# Fitting a helical minibinder to a DUF2190 protein

The surface this binder covers is a patch of strands and loops on a DUF2190 family protein from Hyphomicrobiales, where nonpolar side chains lie beside lysines and asparagines.

Target: MRNFIQPGKVITAVAPSGGVVSGGFYKIGAFFGIATTTKAVGENFELDISGGVYELPKTSAEGWAFGDTIYATSGGLMTTVSSGNTKVGTAAAIAANPSGSGLVKLNNNF

Starting binder, 80 residues: SEELQDIESLADVLEFQMEIGVESEEELAQFLRVIRRLMRLFRRNVRRLSPGRRRYYRRVIAESMRYYRRMRREIARRNQ

The binder's first helix crosses the target's Thr90, Lys105 and Asn107, and its second joins the first around the target's Phe66. Every structure and binding effect here is computed, not measured in a laboratory. Each variant adds mutations to the incumbent, the best binder so far.

## The first helix and its neighbors

Should I prioritize Val13Ala+Phe31Leu when choosing binders to make?

Prediction: No, binding falls sharply. In the incumbent, Val13 nestles among the target's Phe66, Thr90, Ala92 and Lys105, while Phe31 meets that same Phe66 from helix 2. The variant has no reliable placement. Shrinking both side chains may hollow out the interface, though their effects cannot be separated.

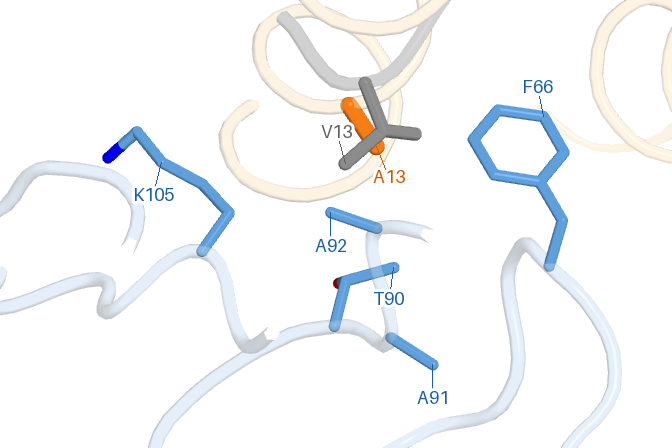
Val13Ala, old side chain gray and new orange, with target Phe66, Thr90, Ala92 and Lys105 in blue. Only one of the repeated predictions is pictured each time, with dashes for its possible hydrogen bonds; the text goes by what most predictions agree on, which may be fewer bonds.

How would binding shift with Gln5Asn+Asp12Ile?

Prediction: It would likely weaken greatly. On helix 1, Gln5 hydrogen-bonds to target Asn107 and the Asn108 backbone, and Asp12 forms a salt bridge with target Lys105. No clear binding mode emerges, perhaps because asparagine has less reach and isoleucine has no charge.

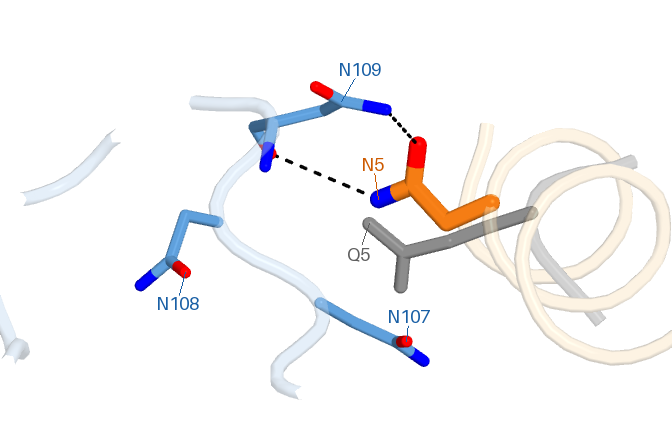
Gln5Asn beside target Asn107, Asn108 and Asn109.

Does Gln17Arg+Ser24Thr+Met39Arg bind more tightly or more loosely than the incumbent?

Prediction: More loosely. Of the original residues, only Gln17 on helix 1 steadily touches the target, at Phe66. That makes its replacement the natural suspect, but the variant's position is too uncertain to tell.

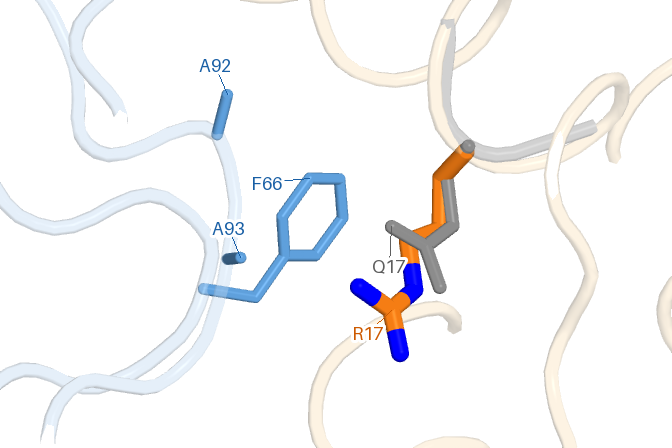
Gln17Arg near target Phe66, Ala92 and Ala93.

Would Ser9Asn+Glu27Gln+Met39Arg bind any differently?

Prediction: Yes, more strongly, and all three mutations carry forward. Binder Ser9 hydrogen-bonds to target Asn107. Asn9 keeps that link and adds hydrogen bonds and packing with target Thr90 and Lys105. On helix 2, position 27 still only grazes target Ile94, and 39 has no lasting contact. The longer amide plausibly explains the gain, although it is never tested alone.

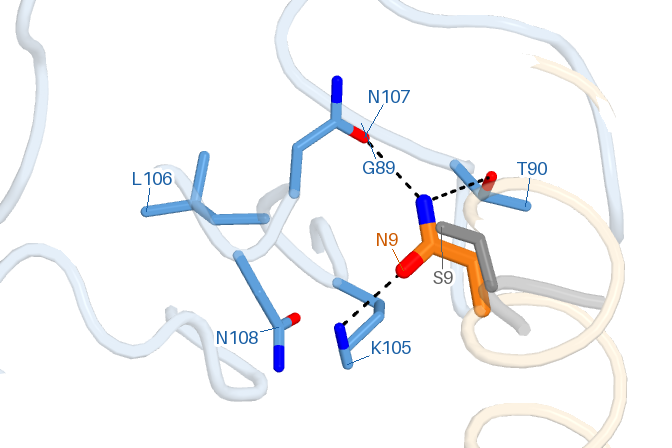
Ser9Asn among target Thr90, Lys105 and Asn107.

## Around the target's Ile94 and Ala92

Does Glu26Arg deserve priority?

Prediction: No, binding drops steeply. Glu26, early in helix 2, rests against target Ile94, and with arginine the complex is poorly defined. The extra length or reversed charge could be responsible.

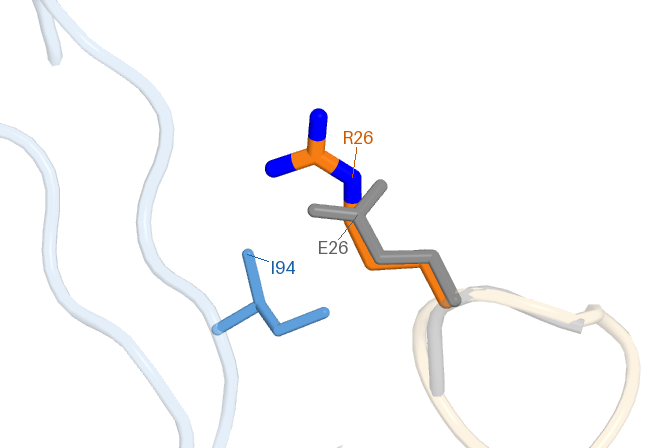
Glu26Arg overlaid on the earlier design's pose, beside target Ile94.

What would Val13Phe+Phe16Val+Gln17Val do to binding?

Prediction: It would probably weaken severely. Binder Phe16 covers the target's nonpolar Val53, Ala92 and Leu103, while Val13 and Gln17 touch target Phe66. The variant finds no convincing fit. It may crowd position 13 while leaving a gap at 16.

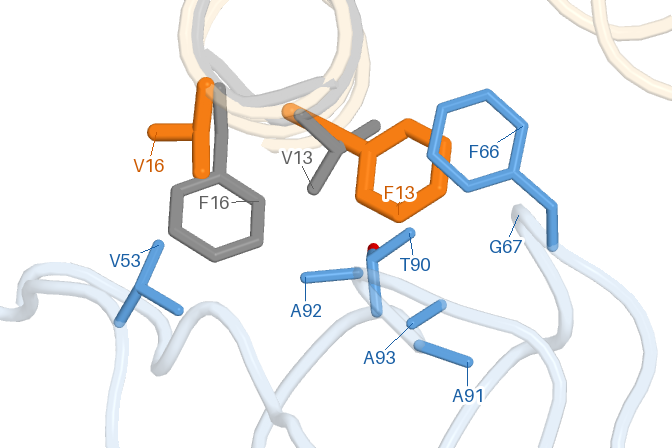
Val13Phe+Phe16Val overlaid on the earlier design's pose, with target Val53, Phe66, Thr90 and Ala92.

Is binding tighter or looser with Glu26Trp?

Prediction: Much looser. A large nonpolar ring might seem a better partner than glutamate for target Ile94, yet no dependable arrangement appears. Arginine and tryptophan both add bulk and remove a negative charge, so either change may matter.

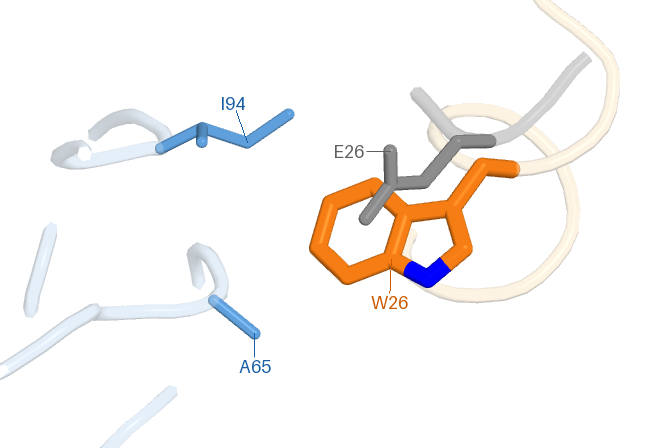
Glu26Trp near target Ala65 and Ile94.

## The rim and beyond

Would Glu8Gln make a difference to binding?

Prediction: Yes, it strengthens, giving a new incumbent. On helix 1, Glu8 hydrogen-bonds to target Asn108, whereas Gln8 merely brushes it, so the contacts do not explain the gain. Shedding a negative charge may help.

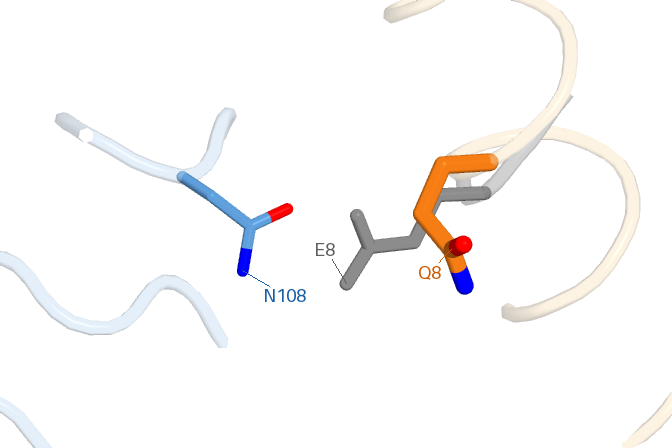
Glu8Gln beside target Asn108.

Should I move Gly52Arg up the queue?

Prediction: No particular reason, as binding is about the same. Neither residue at this helix 3 position holds a contact with the target, and the incumbent keeps its glycine.

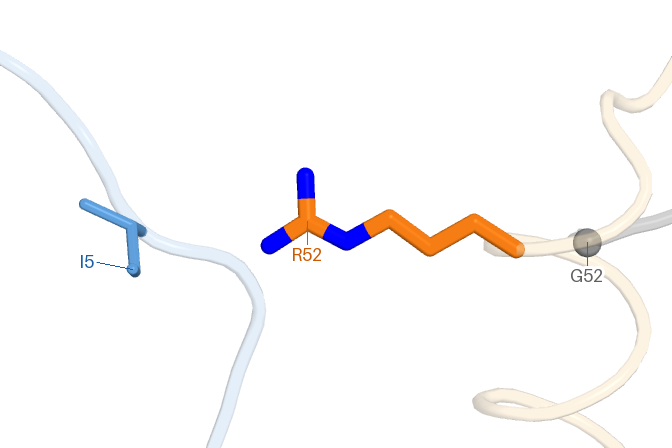
Gly52Arg with target Ile5.

## The target's Phe66 and the helices around it

How would binding respond to Leu14Glu+Phe16Leu+Gln30Met?

Prediction: It would likely fall a long way. Binder Leu14 leans on target Phe66, and binder Phe16 covers the neighboring nonpolar patch. Gln30 on helix 2 lies against target Ala65, Phe66 and Ile94 and hydrogen-bonds to the Phe66 backbone. The variant cannot be placed reliably. A charge beside the ring, reduced coverage and a missing amide are all possible causes.

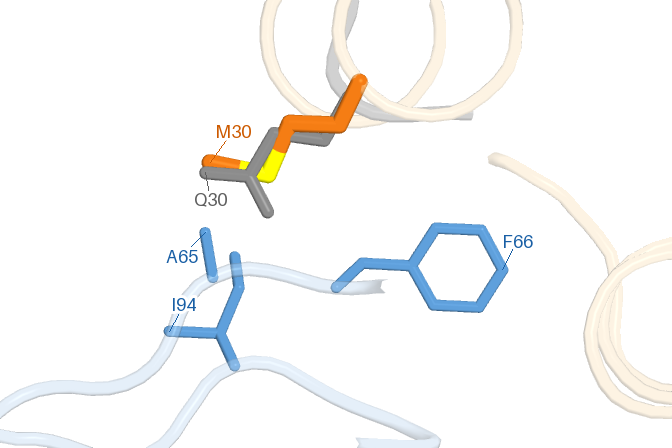
Gln30Met with target Ala65, Phe66 and Ile94.

Could you tell me whether Gln17Trp tightens or loosens binding?

Prediction: It loosens it greatly. Binder Gln17 sits against target Phe66, and tryptophan leaves the docking unresolved. Together with the earlier variant containing Arg17, this suggests limited room here.

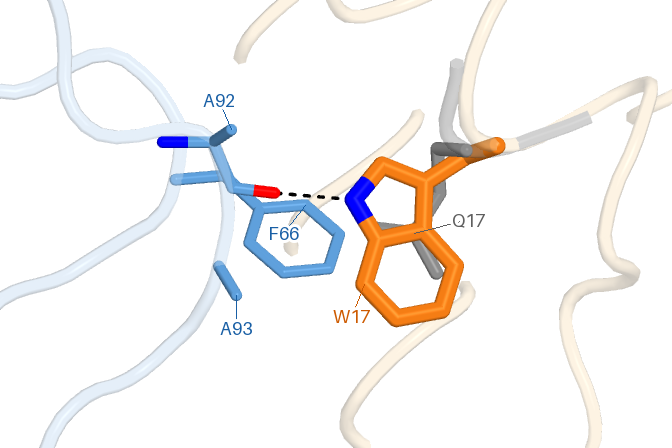
Gln17Trp near target Phe66, Ala92 and Ala93.

Would the binder hold on any differently with Ile20Gln?

Prediction: Yes, more strongly, and the mutation is kept. Neither side chain at this spot late in helix 1 steadily touches the target, so the contacts offer no explanation.

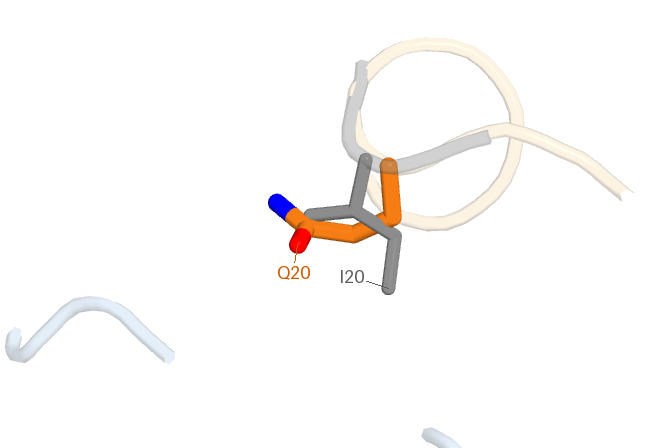
Ile20Gln, with no target residue close enough to draw.

Is Val13Ser worth prioritizing?

Prediction: No, binding falls heavily. Binder Val13 fills the space among target Phe66, Thr90, Ala92 and Lys105, and this mutation alone leaves no trustworthy complex. Serine is probably too small and polar for the site.

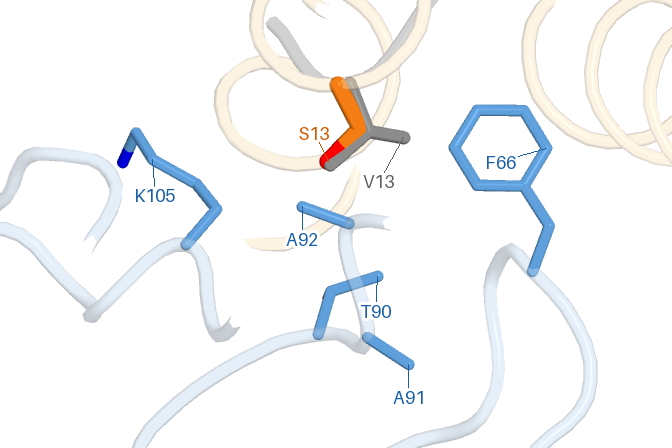
Val13Ser among target Phe66, Thr90, Ala92 and Lys105.

## The target's C-terminal stretch and the binder's periphery

Which way would binding move with Gln8Trp?

Prediction: It would probably become far weaker. In the current incumbent, Gln8 rests on target Phe110. Trp8 only skims target Lys105 and Asn108, and binder Asn9 loses its packing against target Thr90. The bulky ring seems to disturb its neighbor while gaining little itself.

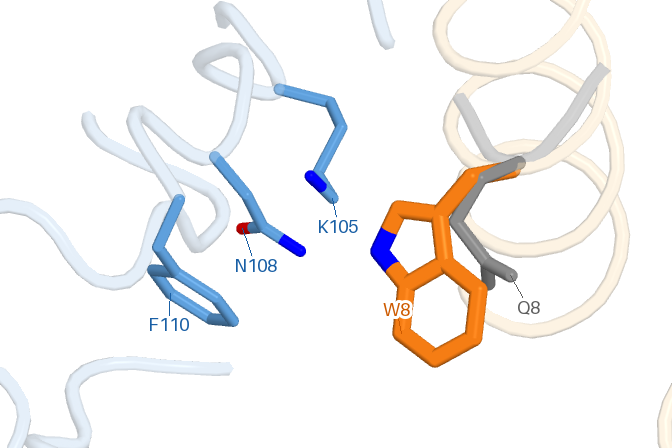
Gln8Trp with target Lys105, Asn108 and Phe110.

Does Leu10Lys+Asp12Trp+Val13Arg grip more tightly or more loosely than the incumbent?

Prediction: Far more loosely. Binder Leu10 has only glancing contact with target Gly67 and Thr90, but the other mutations remove the acid paired with target Lys105 and put a long, charged side chain in valine's snug site. Either could contribute, though the variant has no settled geometry to inspect.

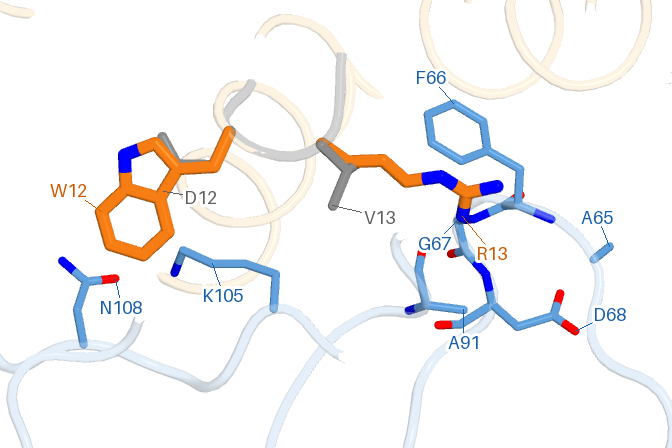
Asp12Trp+Val13Arg overlaid on the earlier design's pose, with target Phe66, Gly67, Asp68 and Lys105.

Would Ala29Arg+Tyr56Arg alter binding?

Prediction: Yes, it grows stronger, and both join the incumbent. These positions, on helices 2 and 3, lack stable target contacts before and after. Elsewhere, binder Gln8 gains a hydrogen bond to target Asn108, while binder Glu26 stops packing against target Ile94. The benefit may be indirect, and neither arginine can claim it alone.

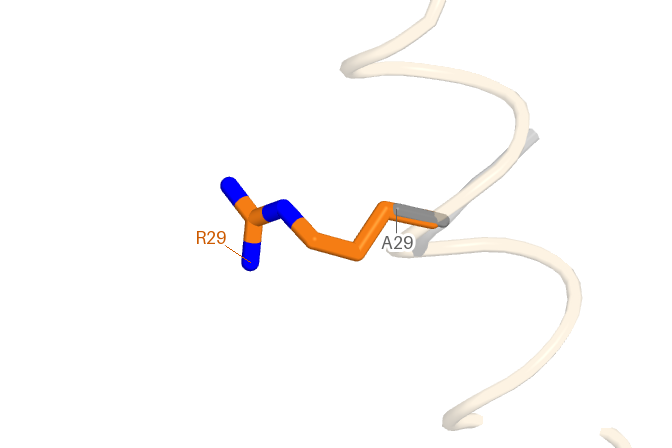
Ala29Arg, with no target residue near enough to show.

Should I favor Gln5Met+Glu19Gln+Arg37Ile?

Prediction: No, binding falls. Binder Met5 lies against target Asn107 and Asn108 but lacks glutamine's hydrogen bonds to the latter. Ile37 gives up arginine's bond to the target's Gly67 backbone, and Gln19 loses a faint touch on target Met1 and Asn3. Binder Gln8 also loses its bond to target Asn108, and binder Asn9 its hold on target Thr90. A thinner polar network is the likely cause.

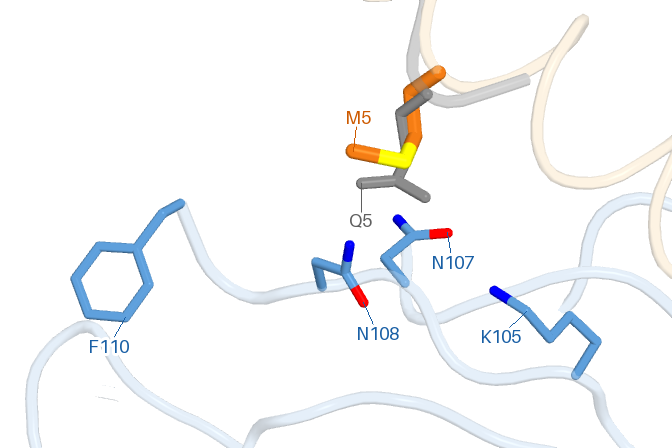
Gln5Met with target Lys105, Asn107, Asn108 and Phe110.

## The whole interface

The best design carries Glu8Gln+Ser9Asn+Ile20Gln+Glu27Gln+Ala29Arg+Met39Arg+Tyr56Arg. It is predicted to bind far better than the start, with a confidently modelled interface.

Final binder: SEELQDIQNLADVLEFQMEQGVESEEQLRQFLRVIRRLRRLFRRNVRRLSPGRRRRYRRVIAESMRYYRRMRREIARRNQ

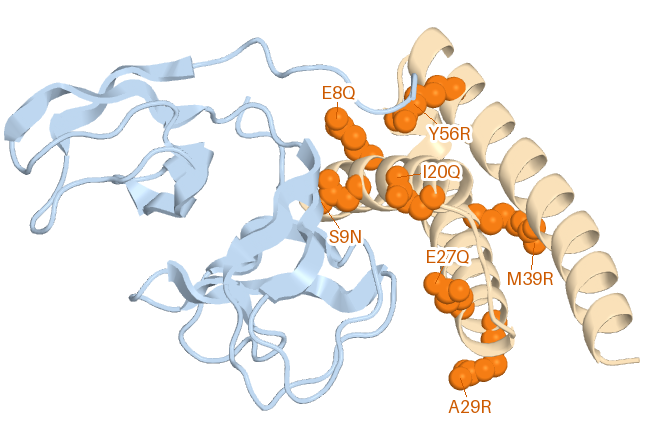
The final complex, target pale blue and binder pale orange, with side chains that differ from the start as orange spheres.

The predictions favor a closely fitted center. That means a compact nonpolar valine at binder position 13, with Phe16 over target Val53, Ala92 and Leu103. Binder Leu14, Gln17, Gln30, Phe31 and Val34 surround target Phe66, while binder Gln30, Arg33 and Arg37 hydrogen-bond to the target backbone at Phe66 or Gly67.

Alongside this center, they favor amides at binder positions 5, 8 and 9 to engage target Thr90, Lys105, Asn107 and Asn108. Binder Asp6 and Asp12 remain paired with target Lys87 and Lys105. Away from direct contact, glutamine at binder position 20 and the arginine pair at 29 and 56 are also preferred.

In the binder, the predictions argue against tryptophan at 8, 17 or 26, arginine at 26 and serine at 13. On the less direct evidence of combined mutations, they also discourage resizing Val13, shrinking Phe16, or trading the interface's hydrogen-bonding and charged side chains for nonpolar ones.